Reading a nanobody interface with Rrp5

The starting design is a nanobody, a single antibody domain of 122 residues, set against a mostly helical patch of the rRNA biogenesis protein Rrp5. Every structure here is computed, and every verdict on binding is a prediction from a modelled interface, not a measurement.

Target sequence: MSRIKLLLDVVNGMRSLADSLEIMANAMSDGDSIPKEKVSAQKGADTPSVTHEQLRELAVKLSREKKREEIKQLIEKYGVKNITAVAVSDLDAFYADLQQMEVE

Starting binder: QVQLQESGGGLVQAGGSLRLSCAVSGSISGIDFLDWYRQAPGKQRELVASLSRLGNTEYADSVKGRFTITRDNAKNTVYLQMNSLKPEDTAVYYCHAILAGYDFDVDYTEYWGQGTQVTVSS

Predicted structure:
């Protein structure tokens, strides 16, 4: 099998991905910025059951219920600046931590 | 900017029904929570019903089974259907919205309507 042909197949795959990202970016530019789900390819083994939108809803609810300091500490624990920046692999854990605040 | 305008308040007999409307300026889909609050004379303002952007609802115990919050995104309007009204439901009812940006950490913006009077006579 030619290694040059294999490399060209990889290059073509990268070009296809880039075209897809350009289409997404153009759709976002034509209107108000819509919060994006992360559009990068997911790792095949890590599929969270919780979405960023679900995480954000619970976090906003808890902030309304005087849990602001607890949420801020949790954000710092995960090393992110805001809820949208929470890594896909951390979504389920972060959500579980938020649910623990809700019981308190 | 979000502006909220209530309508549909008035005088109604006990056991009756009333539907409040809240017209929302701008897109309702960007709002994280849409709520109804009420304030009776001499009491603190209290949450009556809440509707999240994901469609989850919560109600005060005193109104569960009688009140229903809904929205119509095409009309940019949130509704409060109030059934089996009691004199204790007499209050000024306020439309309320929560907007948290995509950079949300712990802070959010609140918007309030001017209120509409609901009076339930015995």
């Amino acid at each position: 099998m030619s290694r040059i042909k294999l490399l060209l197949d990889v290059v073509n795959g990268m070009r296809s991905l880039a075209d897809s990202l350009e289409i997404m970016a153009n759709a976002m530019s034509d209107g108000d910025s819509i919060p994006k789900e992360k559009v990068s390819a997911q790792k095949g083994a890590d599929t969270p059951s919780v979405t960023h939108e679900q995480l954000r809803e619970l976090a906003v609810k808890l902030s309304r219920e005087k849990k602001r300091e607890e949420i801020k500490q949790l954000i710092e624990k995960y090393g992110v600046k805001n809820i949208t920046a929470v890594a896909v692999s951390d979504l389920d854990a972060f959500y579980a931590d938020l649910q623990q605040m809700e019981v308190e | 900017q979000v502006q909220l305008q209530e309508s549909g308040g008035g005088l109604v007999q006990a056991g009756g029904s009333l539907r409040l409307s809240c017209a929302v300026s701008g897109s309702i889909s960007g709002i994280d929570f849409l709520d109804w609050y009420r304030q009776a004379p001499g009491k603190q303002r209290e949450l009556v019903a809440s509707l999240s952007r994901l469609g989850n609802t919560e109600y005060a115990d005193s109104v569960k089974g009688r009140f229903t919050i809904t929205r119509d995104n095409a009309k940019n309007t949130v509704y409060l259907q109030m059934n089996s009204l009691k004199p204790e439901d007499t209050a000024v009812y306020y439309c309320h919205a929560i907007l948290a940006g995509y950079d949300f950490d712990v802070d959010y913006t609140e918007y309030w309507g001017q209120g509409t009077q609901v009076t339930v006579s015995s």

Positions run sequentially along each chain, not by an antibody numbering scheme. In CDR1, the binder's D32 and D35 form salt bridges with the target's R56 and R64, and F33 lies between them. CDR2 gathers around the target's E53, Q54 and E57. CDR3 runs across the helices to the target's loop near I83. Each mutant is built from, and compared with, the best design so far, called the reference.

Q: With F to E at position 104, is the mutant predicted to bind more or less avidly than the reference?

A: Less avidly. In CDR3, the binder's F104 nestles against the target's A59, V60, S63 and I83 and makes a backbone hydrogen bond with I83. Glutamate keeps no lasting contact, and the pose shifts, with the binder's D105 now meeting I83. This largely nonpolar patch probably offers a charge little in return for shedding its water. F104 stays.

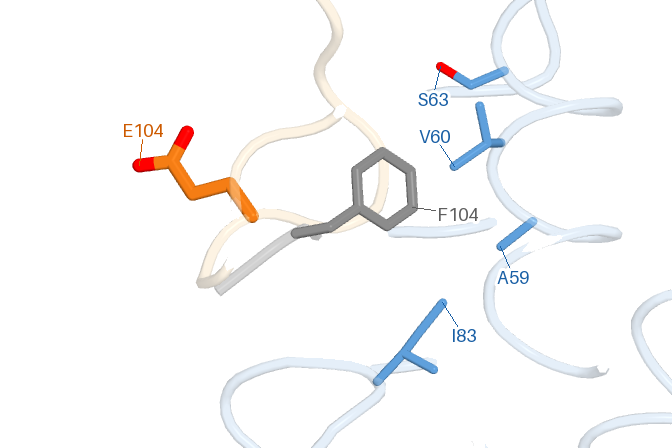
F to E at position 104 near the target's A59, V60, S63 and I83, with the old side chain gray, the new one orange and target residues blue. Only one of the repeated predictions is pictured each time, with dashes for its possible hydrogen bonds; a bond that most other predictions lack is treated as absent in the text.

Q: Do the predictions favor prioritizing F to Y at position 33 together with N to H at position 56?

A: Yes; predicted binding rises. In CDR1, tyrosine keeps phenylalanine's packing on the target's V60 and R64 and adds a hydrogen bond to the backbone of E57. In CDR2, histidine preserves asparagine's hydrogen bond to E57 and also rests against it. Either could help, and both enter the reference.

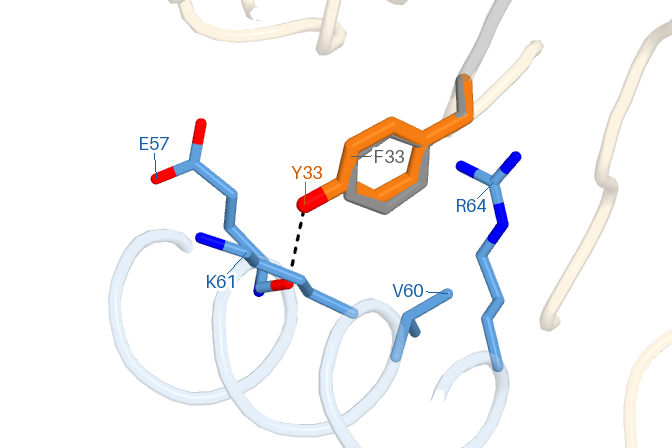
F to Y at position 33 beside the target's E57, V60, K61 and R64, with the old binder overlaid on the new pose.

Q: Is D to G at position 35, with G to E at position 101, a predicted upgrade or downgrade?

A: A downgrade. Glycine cannot replace the salt bridge from the binder's D35 to the target's R64, and the binder's Y33 also slips off R64. At position 101 in CDR3, the backbone hydrogen bond to the target's R56 survives. The missing charge pair is a plausible cause, though the substitutions are not separated. Neither is kept.

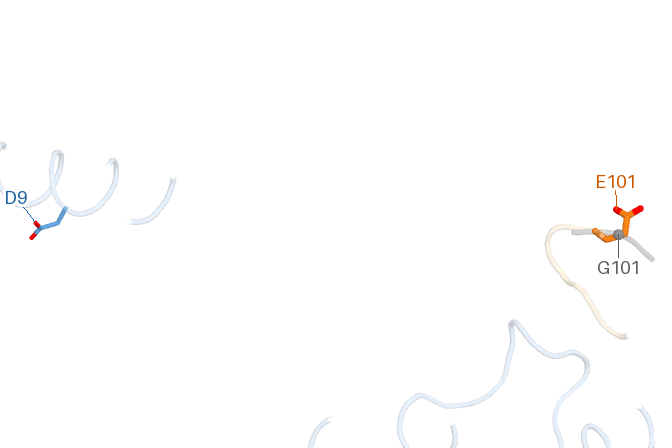
G to E at position 101, with the target's D9.

Q: How does modelled binding shift, if at all, with D to W at position 32 and D to Y at position 35?

A: It shifts sharply downward. These CDR1 aspartates pair with the target's R56 and R64. With bulky, neutral rings in their place, no reliable pose emerges, so the new contacts cannot be read. Lost charge, crowding or both may be responsible. The aspartates stay.

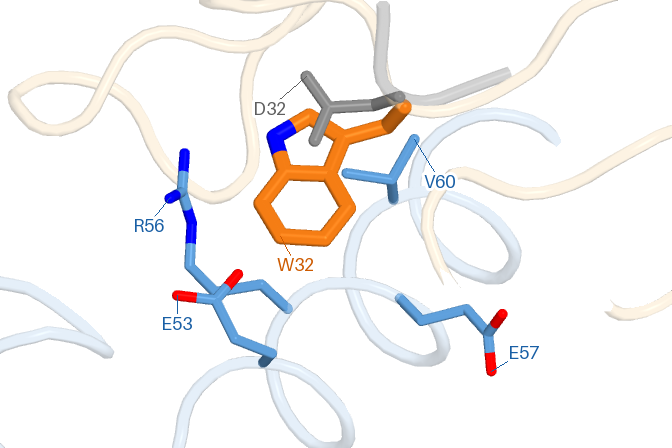
D to W at position 32, with the target's E53, R56, E57 and V60.

Q: Is Y to W at position 102, with D to F at position 103, worth pursuing for predicted binding?

A: Not for binding, which is predicted to be about the same. In CDR3, tryptophan retains tyrosine's packing and backbone hydrogen bond with the target's T84, though not its contact with V10 and G13. Both residues at position 103 only graze the target, near N82. The added ring surface seems to find little use, and the reference stands.

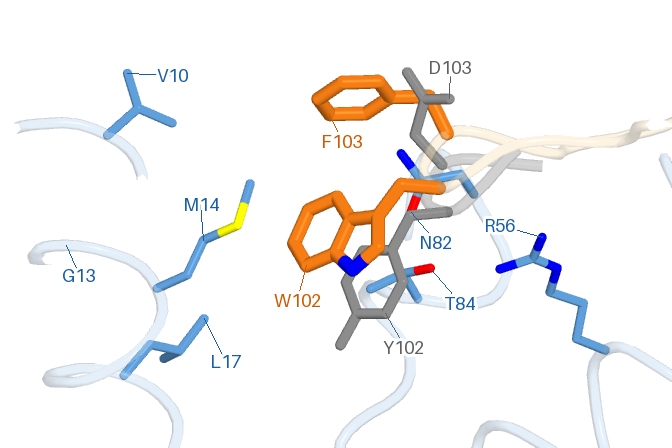
Y to W at position 102 and D to F at position 103, among target residues including V10, G13, N82 and T84.

Q: Does L to F at position 54, with D to Y at position 107, enhance predicted affinity?

A: No, it diminishes it. In CDR2, phenylalanine keeps leucine's contact with the target's E53 and E57 but misses Q54, and the binder's R53 loses its salt bridge to E53. In CDR3, tyrosine merely leans on the target's R68, where aspartate made a salt bridge. Packing may be a poor trade for these charge pairs. Both substitutions are dropped.

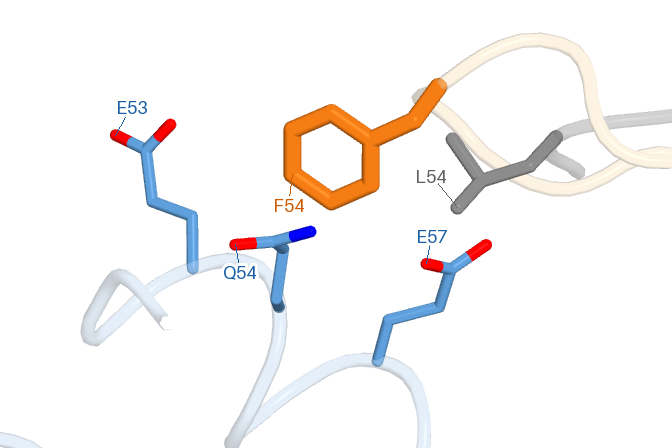
L to F at position 54 beside the target's E53, Q54 and E57.

Q: With G to N at position 30 and I to V at position 98, is binding expected to be more or less avid?

A: More avid. Position 30 in CDR1 has no lasting target contact either way, and in CDR3 the smaller valine rests on the target's R64 as isoleucine does. The contacts do not explain the gain. Both substitutions join the reference.

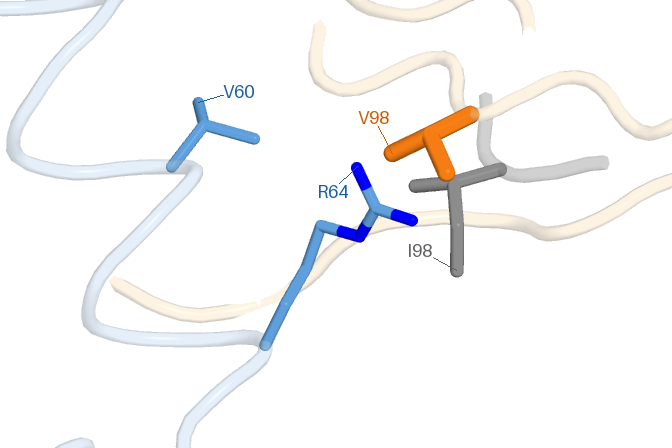
I to V at position 98 near the target's V60 and R64.

Q: Should D to K at position 103 be a priority?

A: There is no particular reason; predicted binding is about unchanged. Lysine, like aspartate, only brushes the target's N82. Tolerance of a reversed charge suggests that this side chain does little at the interface. The reference keeps D103.

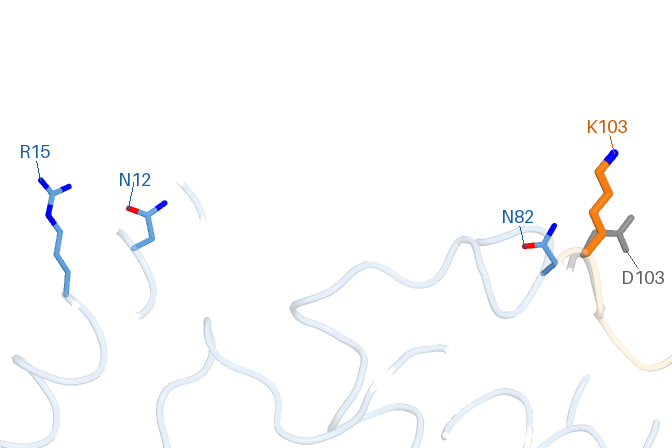
D to K at position 103, with the target's N12, R15 and N82.

Q: In the model, is Y to R at position 108 an upgrade or a downgrade?

A: A large downgrade. The binder's Y108, in CDR3, lies against the target's S63 and R64. Arginine still touches R64 and hydrogen bonds to the S63 backbone, but it brings positive charge close to the target's R68. Backbone hydrogen bonds from the binder's Y102 to T84 and V106 to S63 disappear. Repulsion probably unsettles the loop, and Y108 stays.

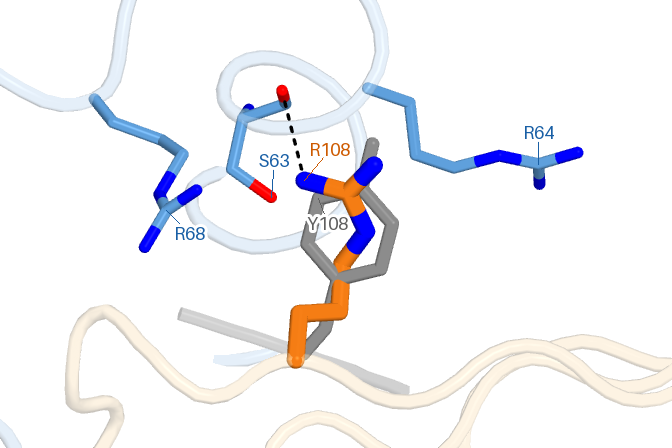
Y to R at position 108 beside the target's S63, R64 and R68, with the old binder overlaid on the new pose.

Q: Which way, if any, does predicted binding move with L to M at position 54 and F to Q at position 104?

A: Downward. Methionine touches the same target residues as leucine: E53, Q54 and E57. Glutamine loses phenylalanine's packing and its backbone bond with the target's I83. This echoes glutamate at position 104 and suggests that even an uncharged polar group suits the patch poorly, though methionine may contribute. Neither is kept.

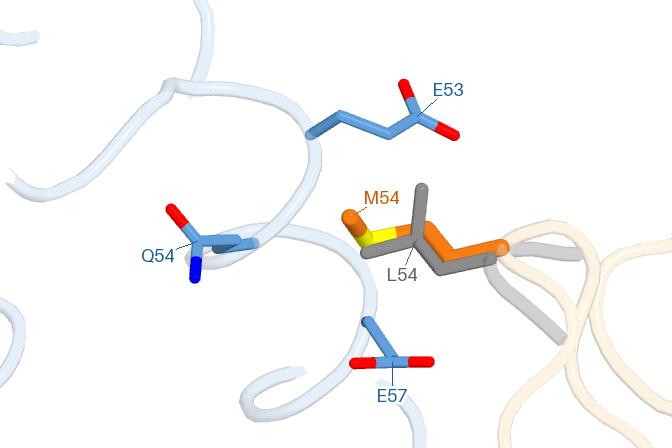
L to M at position 54 beside the target's E53, Q54 and E57.

Q: Is L to E at position 54, with V to M at position 98, worth pursuing?

A: No, it is predicted to bind far worse. Glutamate places a negative charge beside the target's E57, and the binder's Y33 and S52 lose their hydrogen bonds to that residue. Methionine reaches the target's V60 as well as R64. Repulsion at E57 is a likely cause, although it is not isolated. The reference stands.

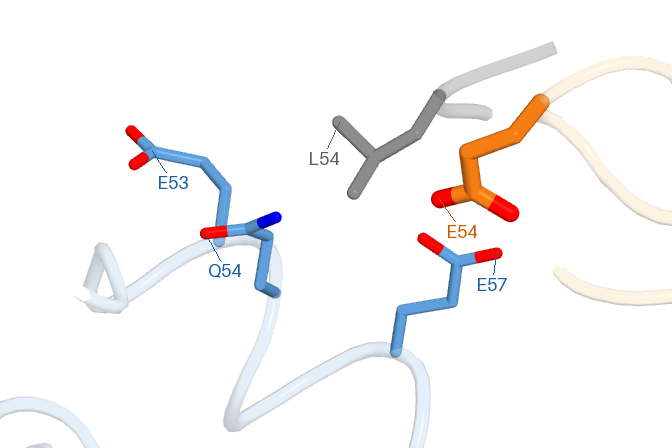
L to E at position 54 beside the target's E53, Q54 and E57.

Q: Does V to G at position 106 enhance predicted affinity over the reference?

A: Yes, it does. Glycine gives up valine's packing on the target's R68, I71 and K72 but keeps the backbone hydrogen bond to S63. Its CDR3 neighbors gain: F104 reaches the target's I71, and D105 and D107 form salt bridges with K72. Removing the side chain seems to let the loop settle closer, outweighing a lost salt bridge between the binder's R53 and the target's E53. G106 enters the reference.

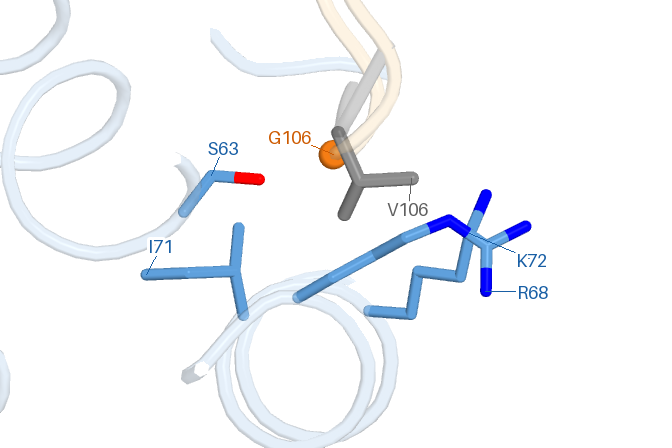
V to G at position 106 near the target's S63, R68, I71 and K72.

Q: Is L to W at position 54 predicted to make binding more or less avid?

A: Less avid. Tryptophan hydrogen bonds to the target's E53 and touches R56 and E57, but gives up leucine's contact with Q54. The contacts alone do not account for the decline; the large ring may simply fit less well. L54 stays.

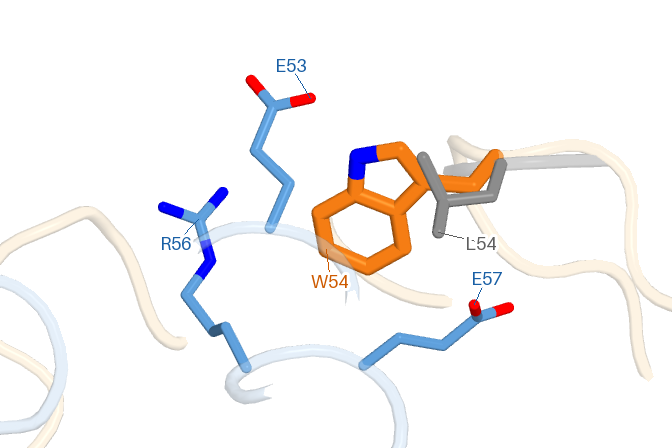
L to W at position 54 beside the target's E53, R56 and E57, with the old binder overlaid on the new pose.

Q: Should F to L at position 104, with D to E at position 105, be prioritized?

A: No; predicted binding falls steeply. Leucine stays on the target's R56, A59, V60 and I83 but loses S63, I71 and the backbone bond with I83. Glutamate hardly reaches the target's K72, where aspartate makes a salt bridge and a backbone hydrogen bond, and the binder's D107 lets go of K72 too. Shape appears to matter here even when chemistry is conserved. Both substitutions are dropped.

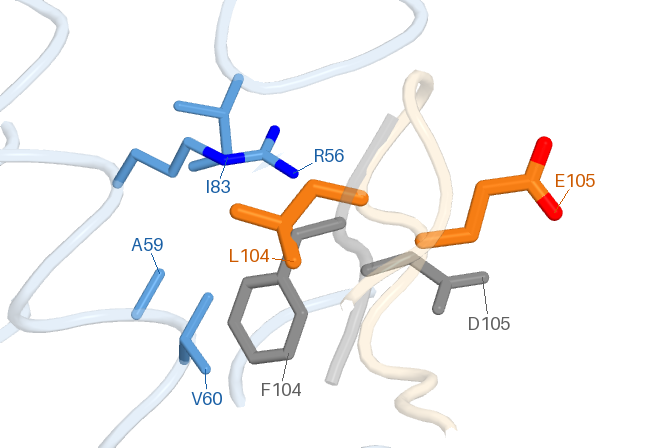
F to L at position 104 and D to E at position 105, with the target's R56, A59, V60 and I83 and the old binder overlaid on the new pose.

Q: Is G to I at position 106 a predicted upgrade or downgrade?

A: A downgrade. Isoleucine keeps the backbone bond to the target's S63 and adds packing on R68 and I71, but the binder's F104 loses S63 and I71, and its A100 leaves V60. Like valine, it seems to gain contacts at its neighbors' expense. G106 stays.

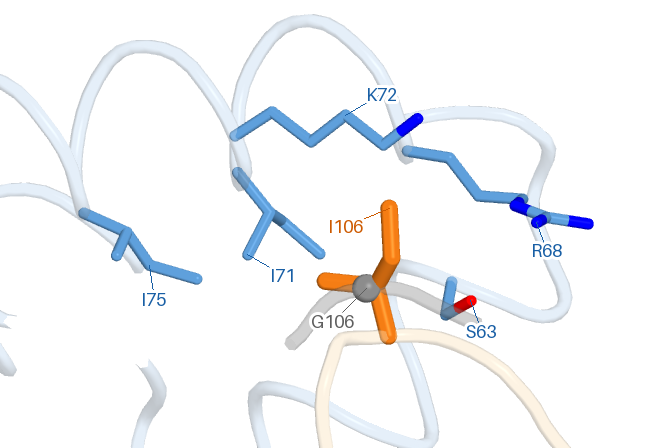
G to I at position 106 near the target's S63, R68, I71, K72 and I75.

Q: How does computed binding shift with V to I at position 98 and G to R at position 106?

A: Far downward. Isoleucine rests on the target's R64 as valine does. Arginine loses glycine's backbone bond to the target's S63 and only skims R68. The pose moves, breaking backbone bonds from the binder's Y102 to T84 and F104 to I83. Bulk and positive charge near R68 and K72 are the likelier culprits, though the pair is not separated. Neither is kept.

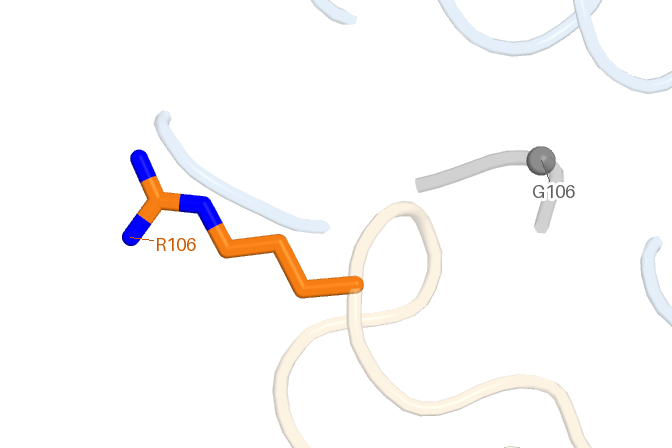
G to R at position 106, with the old binder overlaid on the new pose and no target residue near enough to draw.

Q: Is Y to E at position 33 worth pursuing?

A: No, it is expected to bind far worse. Glutamate gains a salt bridge with the target's R64 but surrenders tyrosine's packing on V60, K61 and R64 and its hydrogen bond to the E57 backbone. The binder's D35 already pairs with R64 in the reference, so another acid probably adds less than the ring provides. Y33 stays.

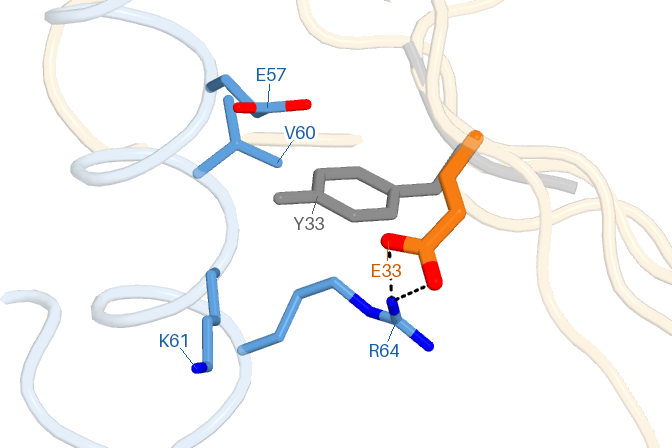
Y to E at position 33 beside the target's E57, V60, K61 and R64.

The best design overall carries G to N at position 30, F to Y at 33, N to H at 56, I to V at 98 and V to G at 106. It is predicted to bind far better than the start, with a confidently modelled interface.

Final binder: QVQLQESGGGLVQAGGSLRLSCAVSGSISNIDYLDWYRQAPGKQRELVASLSRLGHTEYADSVKGRFTITRDNAKNTVYLQMNSLKPEDTAVYYCHAVLAGYDFDGDYTEYWGQGTQVTVSS

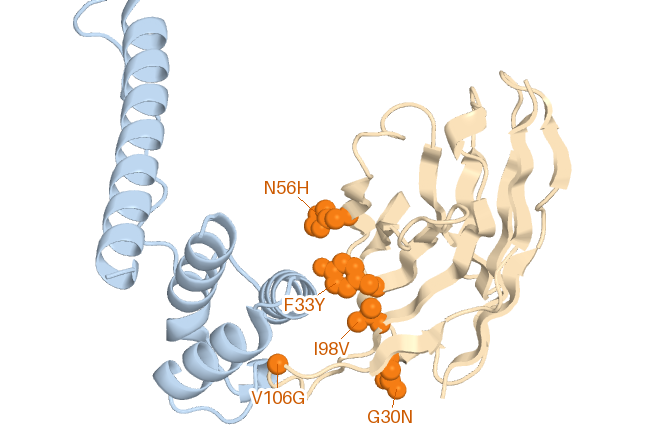
The whole final complex, with the target pale blue, the binder pale orange and side chains that differ from the start as orange spheres.

For this target, the predictions favor aromatic side chains along the helix: the binder's Y33 over V60, K61 and R64, F104 between V60, I71 and I83, and Y108 against S63 and R64. Around them, they favor aspartates facing the target's positive charges, with D32 at R56, D35 at R64, and D105 and D107 at K72 and R68. In CDR2, leucine at position 54 fares best, flanked by S52 and H56, which hydrogen bond to the target's E57. Glycine at position 106 appears to give CDR3 room to lie close, while position 103 is tolerant.

The predictions argue against polar replacements for the binder's F104, glutamate in place of Y33, bulk at position 106, positive charge near the target's R68 and negative charge beside its E57. Above all, they favor substitutions that leave their neighbors' contacts intact, especially the CDR3 backbone bonds to the target's S63, I83 and T84.